Side-chain replacements in an antibody Fv against a MarR family regulator

The target is a MarR family winged helix-turn-helix transcriptional regulator from Actinomycetes.

Target sequence: MTAMTPARTEPDLSFLLDHTSHVLRTQMSAALAEIGLTARMHCVLVHALEGERTQIQLAEIGDMDKTTMVVTVDALEKAGLAERRPSSTDRRARIIAVTDEGARRS

Starting Fv, numbered sequentially along each chain: VH: EVQLVESGGGLVQPGGSLRLSCAASGFTIDGATMNWVRQAPGKGLEWVSYISSYEDTAYYADSVKGRFTISRDNAKNSLYLQMNSLRAEDTAVYYCARDDLRYVDGDLFEVIAYWGQGTLVTVSS VL: DIVMTQSPLSLPVTPGEPASISCRSSQSLLHSSGYQYLDWYLQKPGQSPQLLIYLASNRESGVPDRFSGSGSGTDFTLKISRVEAEDVGVYYCMQMRHDATFGQGTRLEIK

Predicted structure:
């Protein structure tokens, strides 16, 4: 009766999982970068499409501080993907609205 | 250097029409809410109309609704007020005014920040 | 419409003395966001209005720090800690909780 212990020719499963995760995150970041988006910009676009929200409301959803949120929205405006628009219900406050181009990219 | 200059005021009979213009320089009106505010001689201020920065949605005081039309031409950087069916109580200095934005606690708010010199409209027989 | 009532309507002040102007609204100007939708304007003689204070207590850029605004709900106050000759004019409160309405104005004069 012959028992065979195969030589170690199979990849280490832990290494393959770590490598696959890194490759996927790299590919996702590259895909967003090809269309000019950071993860923060994408988060803002997705949640602004759900309804009228102010800058601070979106910052809370995306767990961003006020300065990071201002920079993110400025980048979206410069790229033509979002605007600081008048609210439909409040004469004083501006909300973050997604443009047609921003909706296509989100 | 930022300026709003109203023109087109004058004397008009009751029931007449007049078109006011407001030329902006030193800044653009594209993307800004624009307002008309009037002041009868010796009296206080009364808001008349505004035009939203988005899709040019227009809003009017009840006293002028149906008679006045606000519009803008972003290419000419100009705001207009068409006044029809004028009445004696429409006699006033008419101010063009532009909103600006202010951050308060991380949110943006509209304030009526820039005002022109005004143009006098007199409605009299 | 929200009615805005100012007092006093005429305010003679000795230079260097404080001044206080009251503004009352017929409805609360507190928005659900927590902000008070009340602004203050000054119209100097022969000039158009200029913004002084926005959202009850925020001083506009270039406005001296002797001007301050306070209040909430229906009662608001503009204070000038030391009146100067250049402060002469008519002061208006304005609400934008709904269609904008102005108070009737307070004329500040040097006596």
């Amino acid at each position: 009766m012959t028992a065979m212990t195969p030589a170690r020719t199979e990849p280490d499963l832990s290494f393959l999982l770590d490598h696959t995760s890194h490759v996927l995150r790299t590919q996702m970041s590259a895909a967003l970068a090809e269309i000019g988006l950071t993860a923060r910009m994408h988060c803002v676009l997705v949640h602004a499409l759900e309804g009228e929200r102010t800058q601070i409301q979106l910052a809370e959803i995306g767990d961003m501080d006020k300065t990071t949120m201002v920079v993110t929205v400025d980048a979206l405006e410069k790229a033509g993907l979002a605007e600081r628009r008048p609210s439909s219900t409040d004469r004083r406050a501006r909300i973050i609205a997604v443009t047609d181009e921003g909706a296509r990219r989100s | 250097e930022v300026q709003l200059v109203e023109s087109g005021g004058g004397l008009v009979q009751p029931g007449g029409s007049l078109r006011l213009s407001c030329a902006a320089s030193g800044f653009t009106i594209d993307g800004a809410t624009m307002n008309w505010v009037r002041q009868a001689p010796g009296k206080g201020l009364e808001w008349v109309s505004y035009i939203s920065s988005y899709e040019d949605t227009a809003y009017y005081a009840d006293s002028v609704k149906g008679r006045f039309t606000i519009s803008r031409d972003n290419a000419k950087n100009s705001l207009y007020l068409q006044m029809n069916s004028l009445r004696a109580e429409d006699t006033a200095v008419y101010y063009c005014a532009r909103d600006d934005l202010r951050y308060v606690d991380g949110d943006l708010f509209e304030v009526i920040a820039y005002w022109g010199q005004g143009t006098l409209v007199t409605v009299s027989s | 419409d929200i009615v805005m009532t100012q007092s006093p309507l005429s305010l003679p002040v000795t230079p260097g003395e404080p001044a206080s102007i009251s503004c009352r609204s017929s409805q609360s100007l507190l928005h659900s966001s927590g902000y008070q939708y009340l602004d203050w304007y000054l119209q100097k003689p022969g000039q158009s209005p200029q913004l002084l204070i926005y959202l009850a207590s925020n001083r506009e850029s270039g406005v001296p720090d002797r001007f301050s605004g306070s209040g909430s709900g229906t009662d608001f106050t503009l204070k000038i800690s030391r009146v100067e000759a250049e402060d002469v004019g008519v002061y208006y409160c304005m609400q934008m909780r709904h269609d904008a309405t102005f108070g009737q104005g307070t004329r500040l004069e040097i006596k």

All structures and binding effects described here are predicted by computation, and none comes from a laboratory measurement.

Trial 1 replaces T with L at heavy position 33, in CDR-H1, and the predicted effect on binding is neutral. Heavy T33 only grazes target R91 and R94, whereas the longer leucine rests against R91. Light L55 also gains contact with target R92. This extra packing appears to add little, and the starting Fv remains the working design.

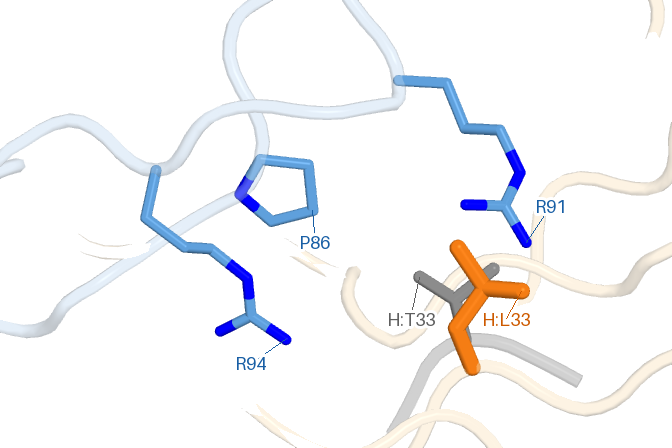
T to L at heavy position 33 near target P86, R91 and R94, with the old side chain in gray, the new one in orange and target residues in blue. Only one of the repeated predictions is pictured each time, with dashes for its possible hydrogen bonds; some don't hold up in repeat predictions, and the text doesn't count them.

Trial 2 changes D to S at heavy position 107, in CDR-H3. For this variant, the predicted strength of binding falls. Heavy D107 hydrogen-bonds to target T54 and to the backbone of Q55 and I56, and it packs against I56. Serine keeps only faint contact with Q55 and I56, probably because a short hydroxyl side chain cannot span the groups that a carboxylate reaches. A new salt bridge between heavy D105 and target K66 does not compensate, and D107 stays.

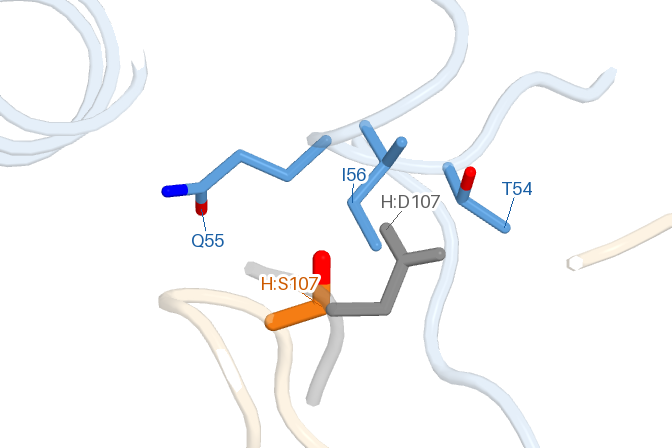
D to S at heavy position 107, with target T54, Q55 and I56.

In trial 3, L to Y at heavy position 108 in CDR-H3, computed binding improves over the working design. Heavy L108 packs against target R84 and R94 and forms a backbone-to-backbone hydrogen bond with R94. Tyrosine retains only the R84 contact, and neighboring heavy F109 loses its packing on target A93. The gain may therefore reflect a better fit against R84, since an aromatic face suits the flat, positively charged end of an arginine. Heavy Y108 enters the working design.

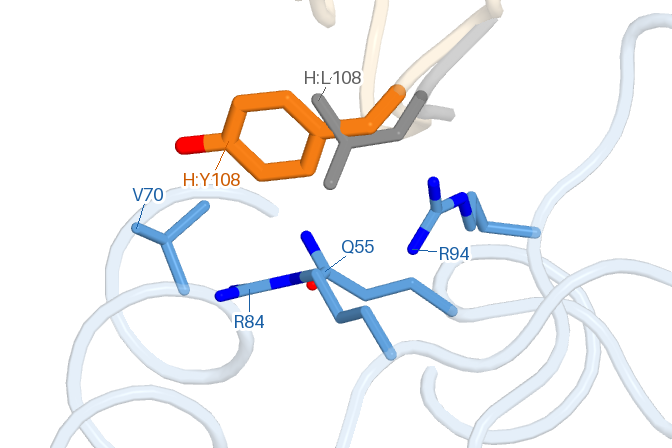
L to Y at heavy position 108, with target Q55, V70, R84 and R94.

Trial 4 replaces T with N at heavy position 33, with a neutral predicted effect on binding. Like threonine, asparagine lies at the fringe of target R91 and R94, and it also brushes P86, but its amide forms no hydrogen bond to the target. Since both a polar and a hydrophobic replacement are tolerated, the position seems to contribute little. T33 is retained.

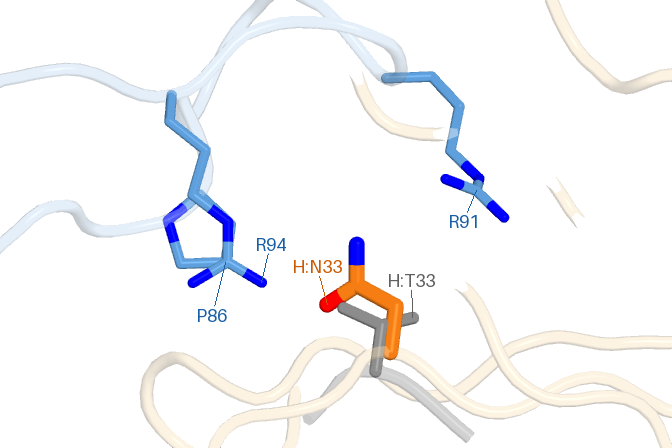
T to N at heavy position 33, with target P86, R91 and R94.

Trial 5 changes D to I at heavy position 107, and the modelled strength of binding drops sharply. Isoleucine still packs against target I56 but cannot make the aspartate's hydrogen bonds to the backbone of Q55 and I56. Together with the serine result, this suggests that the site needs a well-placed hydrogen-bond acceptor and that hydrophobic contact is no substitute. The replacement is discarded.

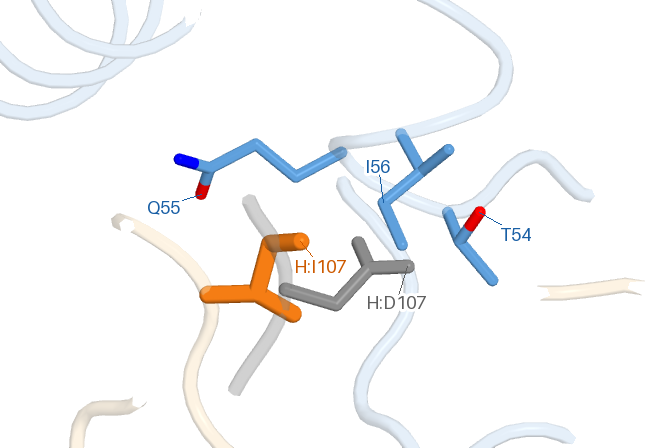
D to I at heavy position 107, with target T54, Q55 and I56.

With F to L at heavy position 109 in trial 6, predicted binding holds steady. In the working design this CDR-H3 phenylalanine makes only marginal contact with target R92. Leucine packs against that arginine, as does light L55, while heavy D107 loses its hydrogen bond to the target Q55 backbone. These shifts may offset one another, and the ring does not appear essential. F109 stays.

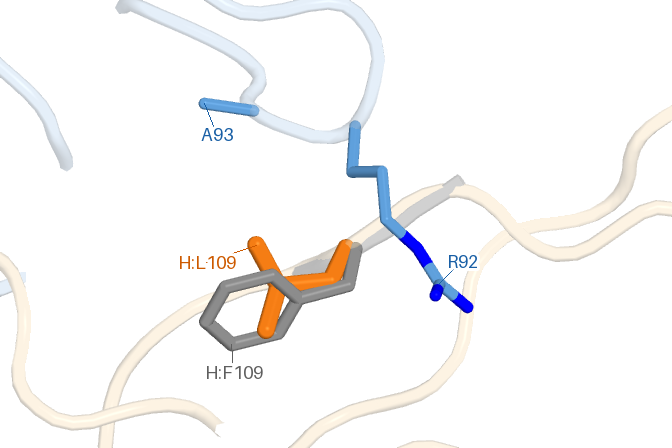
F to L at heavy position 109, with target R92 and A93.

Trial 7 replaces M with Y at light position 96, in CDR-L3, and the predicted effect is strongly unfavorable for binding. Light M96 packs against target R91 and R92. Tyrosine keeps both contacts and adds a hydrogen bond to R91, and light L55 comes to rest against R92, so the contacts do not explain the loss. One possibility is that a rigid ring fits poorly in a space to which flexible methionine can adapt. M96 is kept.

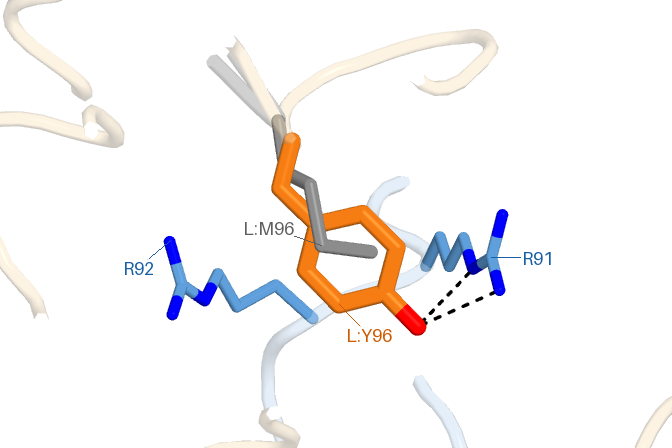
M to Y at light position 96, with target R91 and R92.

Trial 8 changes Y to R at heavy position 108. For this variant, the expected strength of binding falls steeply. Arginine packs against target R84, as tyrosine does, and recovers the packing and backbone hydrogen bond that leucine had with R94. It also puts a positive charge close to R84, and that repulsion is the likely cause of the loss. Heavy Y103 loses contact with target V70 as well. New contacts from heavy D105 to target K66, including a salt bridge, and from heavy D107 to target Q55 do not rescue the variant, and Y108 remains.

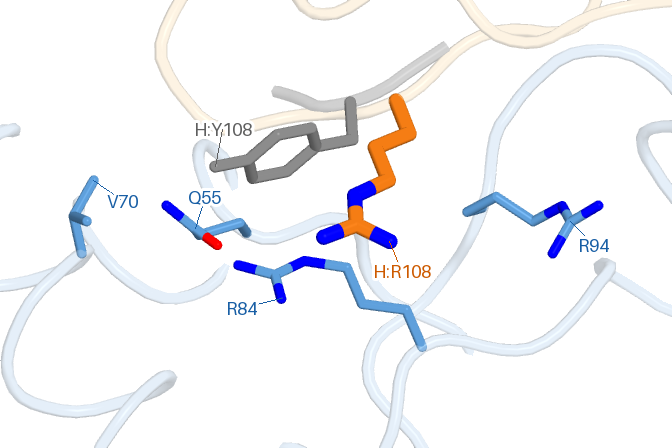
Y to R at heavy position 108, with target Q55, V70, R84 and R94.

In trial 9, H to N at light position 31 in CDR-L1, predicted binding improves over the working design. Light H31 hydrogen-bonds to and packs against target D90, which the smaller asparagine hardly reaches. Elsewhere, heavy D105 forms a salt bridge with target K66, and heavy D107 packs against target Q55. The smaller residue may let the Fv settle differently, but both contacts also arise in the unfavorable trial 8, so they do not fully explain the gain. Light N31 is carried forward alongside heavy Y108.

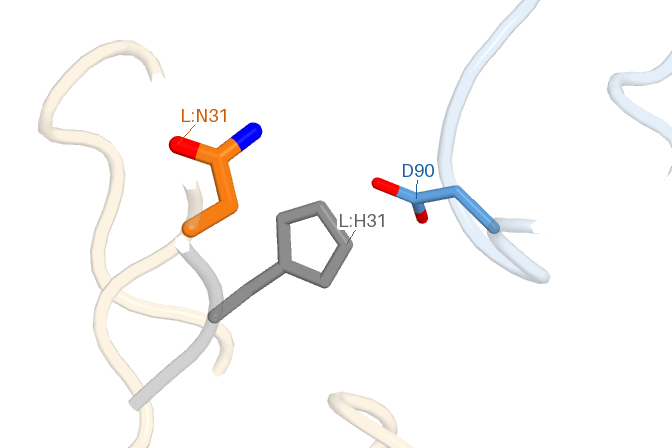
H to N at light position 31, with target D90.

Trial 10 replaces S with E at light position 33, also in CDR-L1, and the computed effect on binding is neutral. Serine only skims target I56 and Q57. Glutamate packs against both and hydrogen-bonds to Q57, but it brings a negative charge near target E60. The repulsion plausibly cancels the added contacts, and S33 stays.

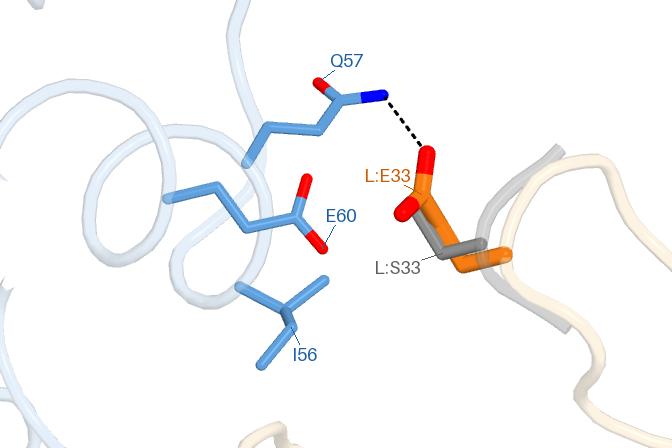
S to E at light position 33, with target I56, Q57 and E60.

Trial 11 changes L to I at heavy position 101, in CDR-H3, and the predicted strength of binding persists. Both isomers pack against target R94, which suggests that either branching pattern supplies enough nonpolar surface. Nearby, heavy D107 gains a hydrogen bond to target T54 and heavy Y108 gains packing on target Q55, while heavy G106 loses its backbone hydrogen bond to Q55. The working design keeps L101.

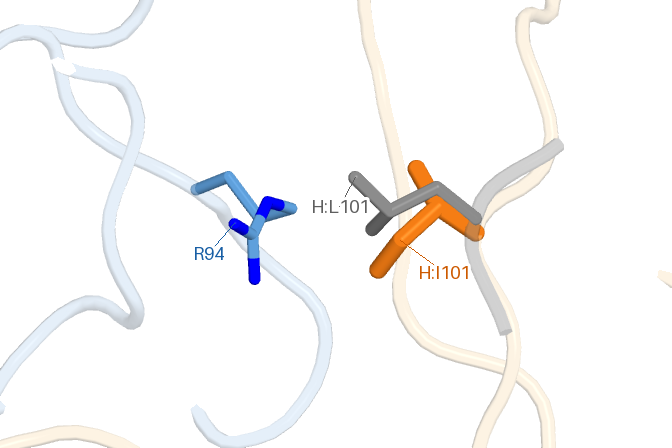
L to I at heavy position 101, with target R94.

With Y to F at heavy position 108 in trial 12, modelled binding stays level with the working design. Phenylalanine packs against target R84 as tyrosine does, and heavy D107 gains a hydrogen bond to target T54. The hydroxyl thus appears dispensable, which supports the view that the aromatic ring gives the advantage over leucine and arginine. Y108 is retained.

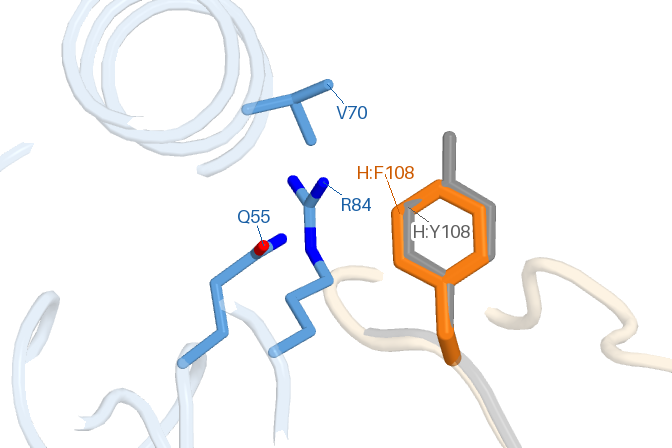
Y to F at heavy position 108, with target Q55, V70 and R84.

Trial 13 replaces D with L at heavy position 99, in CDR-H3, and the predicted effect is highly unfavorable for binding. Heavy D99 forms a salt bridge with target R91, whereas leucine makes no lasting contact with the target. R91 also loses its hydrogen bond from heavy N35 and its packing with heavy Y50, which suggests that the aspartate holds it in place among these partners. The salt bridge from heavy D105 to target K66 disappears too. New contacts from heavy Y59, D107 and Y108 to target R91, T54 and Q55, respectively, do not make up the loss, and D99 stays.

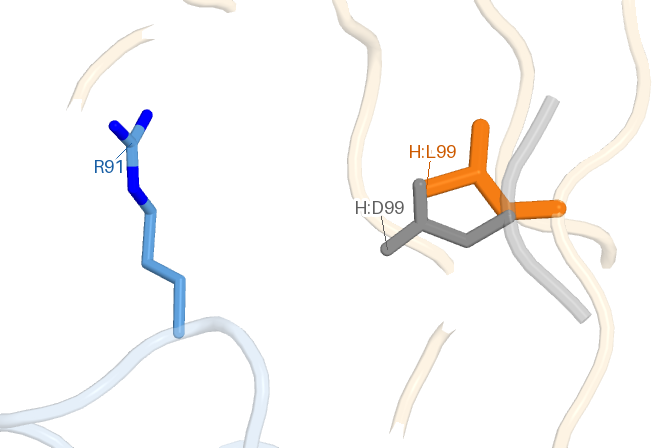
D to L at heavy position 99, with target R91.

Trial 14 changes Y to L at heavy position 103, in CDR-H3. For this variant, the predicted strength of binding declines. Both residues pack against target V70, but with leucine the surrounding loop loses the heavy D105 salt bridge to target K66, heavy D107 packing on target Q55 and heavy F109 packing on target R92. Heavy S53 gains a hydrogen bond to target R94. The larger ring may help support the shape of the loop, and Y103 is kept.

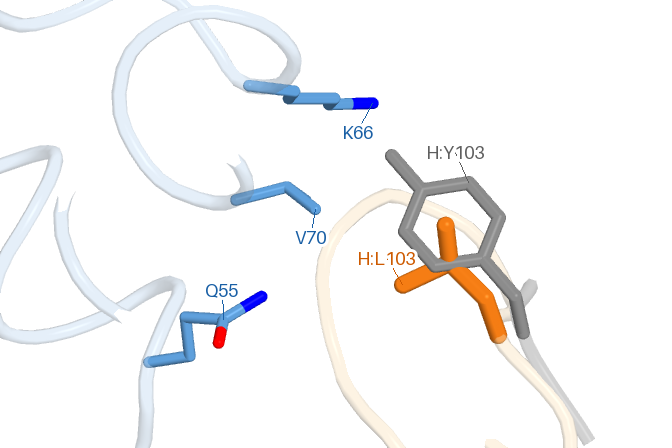
Y to L at heavy position 103, with target Q55, K66 and V70.

The best design overall carries L to Y at heavy position 108 and H to N at light position 31. It is predicted to bind far better than the starting Fv, and its interface is modelled with confidence.

Final sequence: VH: EVQLVESGGGLVQPGGSLRLSCAASGFTIDGATMNWVRQAPGKGLEWVSYISSYEDTAYYADSVKGRFTISRDNAKNSLYLQMNSLRAEDTAVYYCARDDLRYVDGDYFEVIAYWGQGTLVTVSS VL: DIVMTQSPLSLPVTPGEPASISCRSSQSLLNSSGYQYLDWYLQKPGQSPQLLIYLASNRESGVPDRFSGSGSGTDFTLKISRVEAEDVGVYYCMQMRHDATFGQGTRLEIK

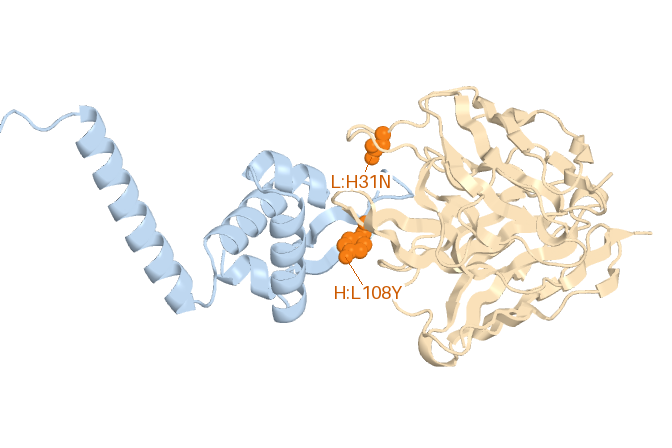
The final complex, with the target in pale blue, the Fv in pale orange and the side chains that differ from the start as orange spheres.

The predictions favor a binder that meets this arginine-rich surface with acidic and aromatic side chains. Heavy D99 pairs with target R91, supported by heavy N35 and Y50. Heavy D107 supplies a carboxylate to the backbone of target Q55 and I56. Heavy position 108 prefers an aromatic ring, Y or F, against target R84, and heavy position 103 prefers Y to L against target V70. On the light chain, flexible M96 suits target R91 and R92, and position 31 does better with N than with H beside target D90.

The final model also contains salt bridges from light D39 to target R92, heavy E110 to target R94 and heavy D105 to target K66. Light Y37 contacts target D90 and R92, and heavy Y54 contacts target R85 and P86. None of these Fv residues is replaced in any trial, so their individual importance is untested.

Heavy positions 33, 101 and 109 and light position 33 tolerate the replacements tried, without predicted gain. The predictions weigh against removing the aspartate at heavy 99 or 107, placing a positive charge at heavy 108 beside target R84, and putting a bulky tyrosine at light 96, even though it adds a hydrogen bond.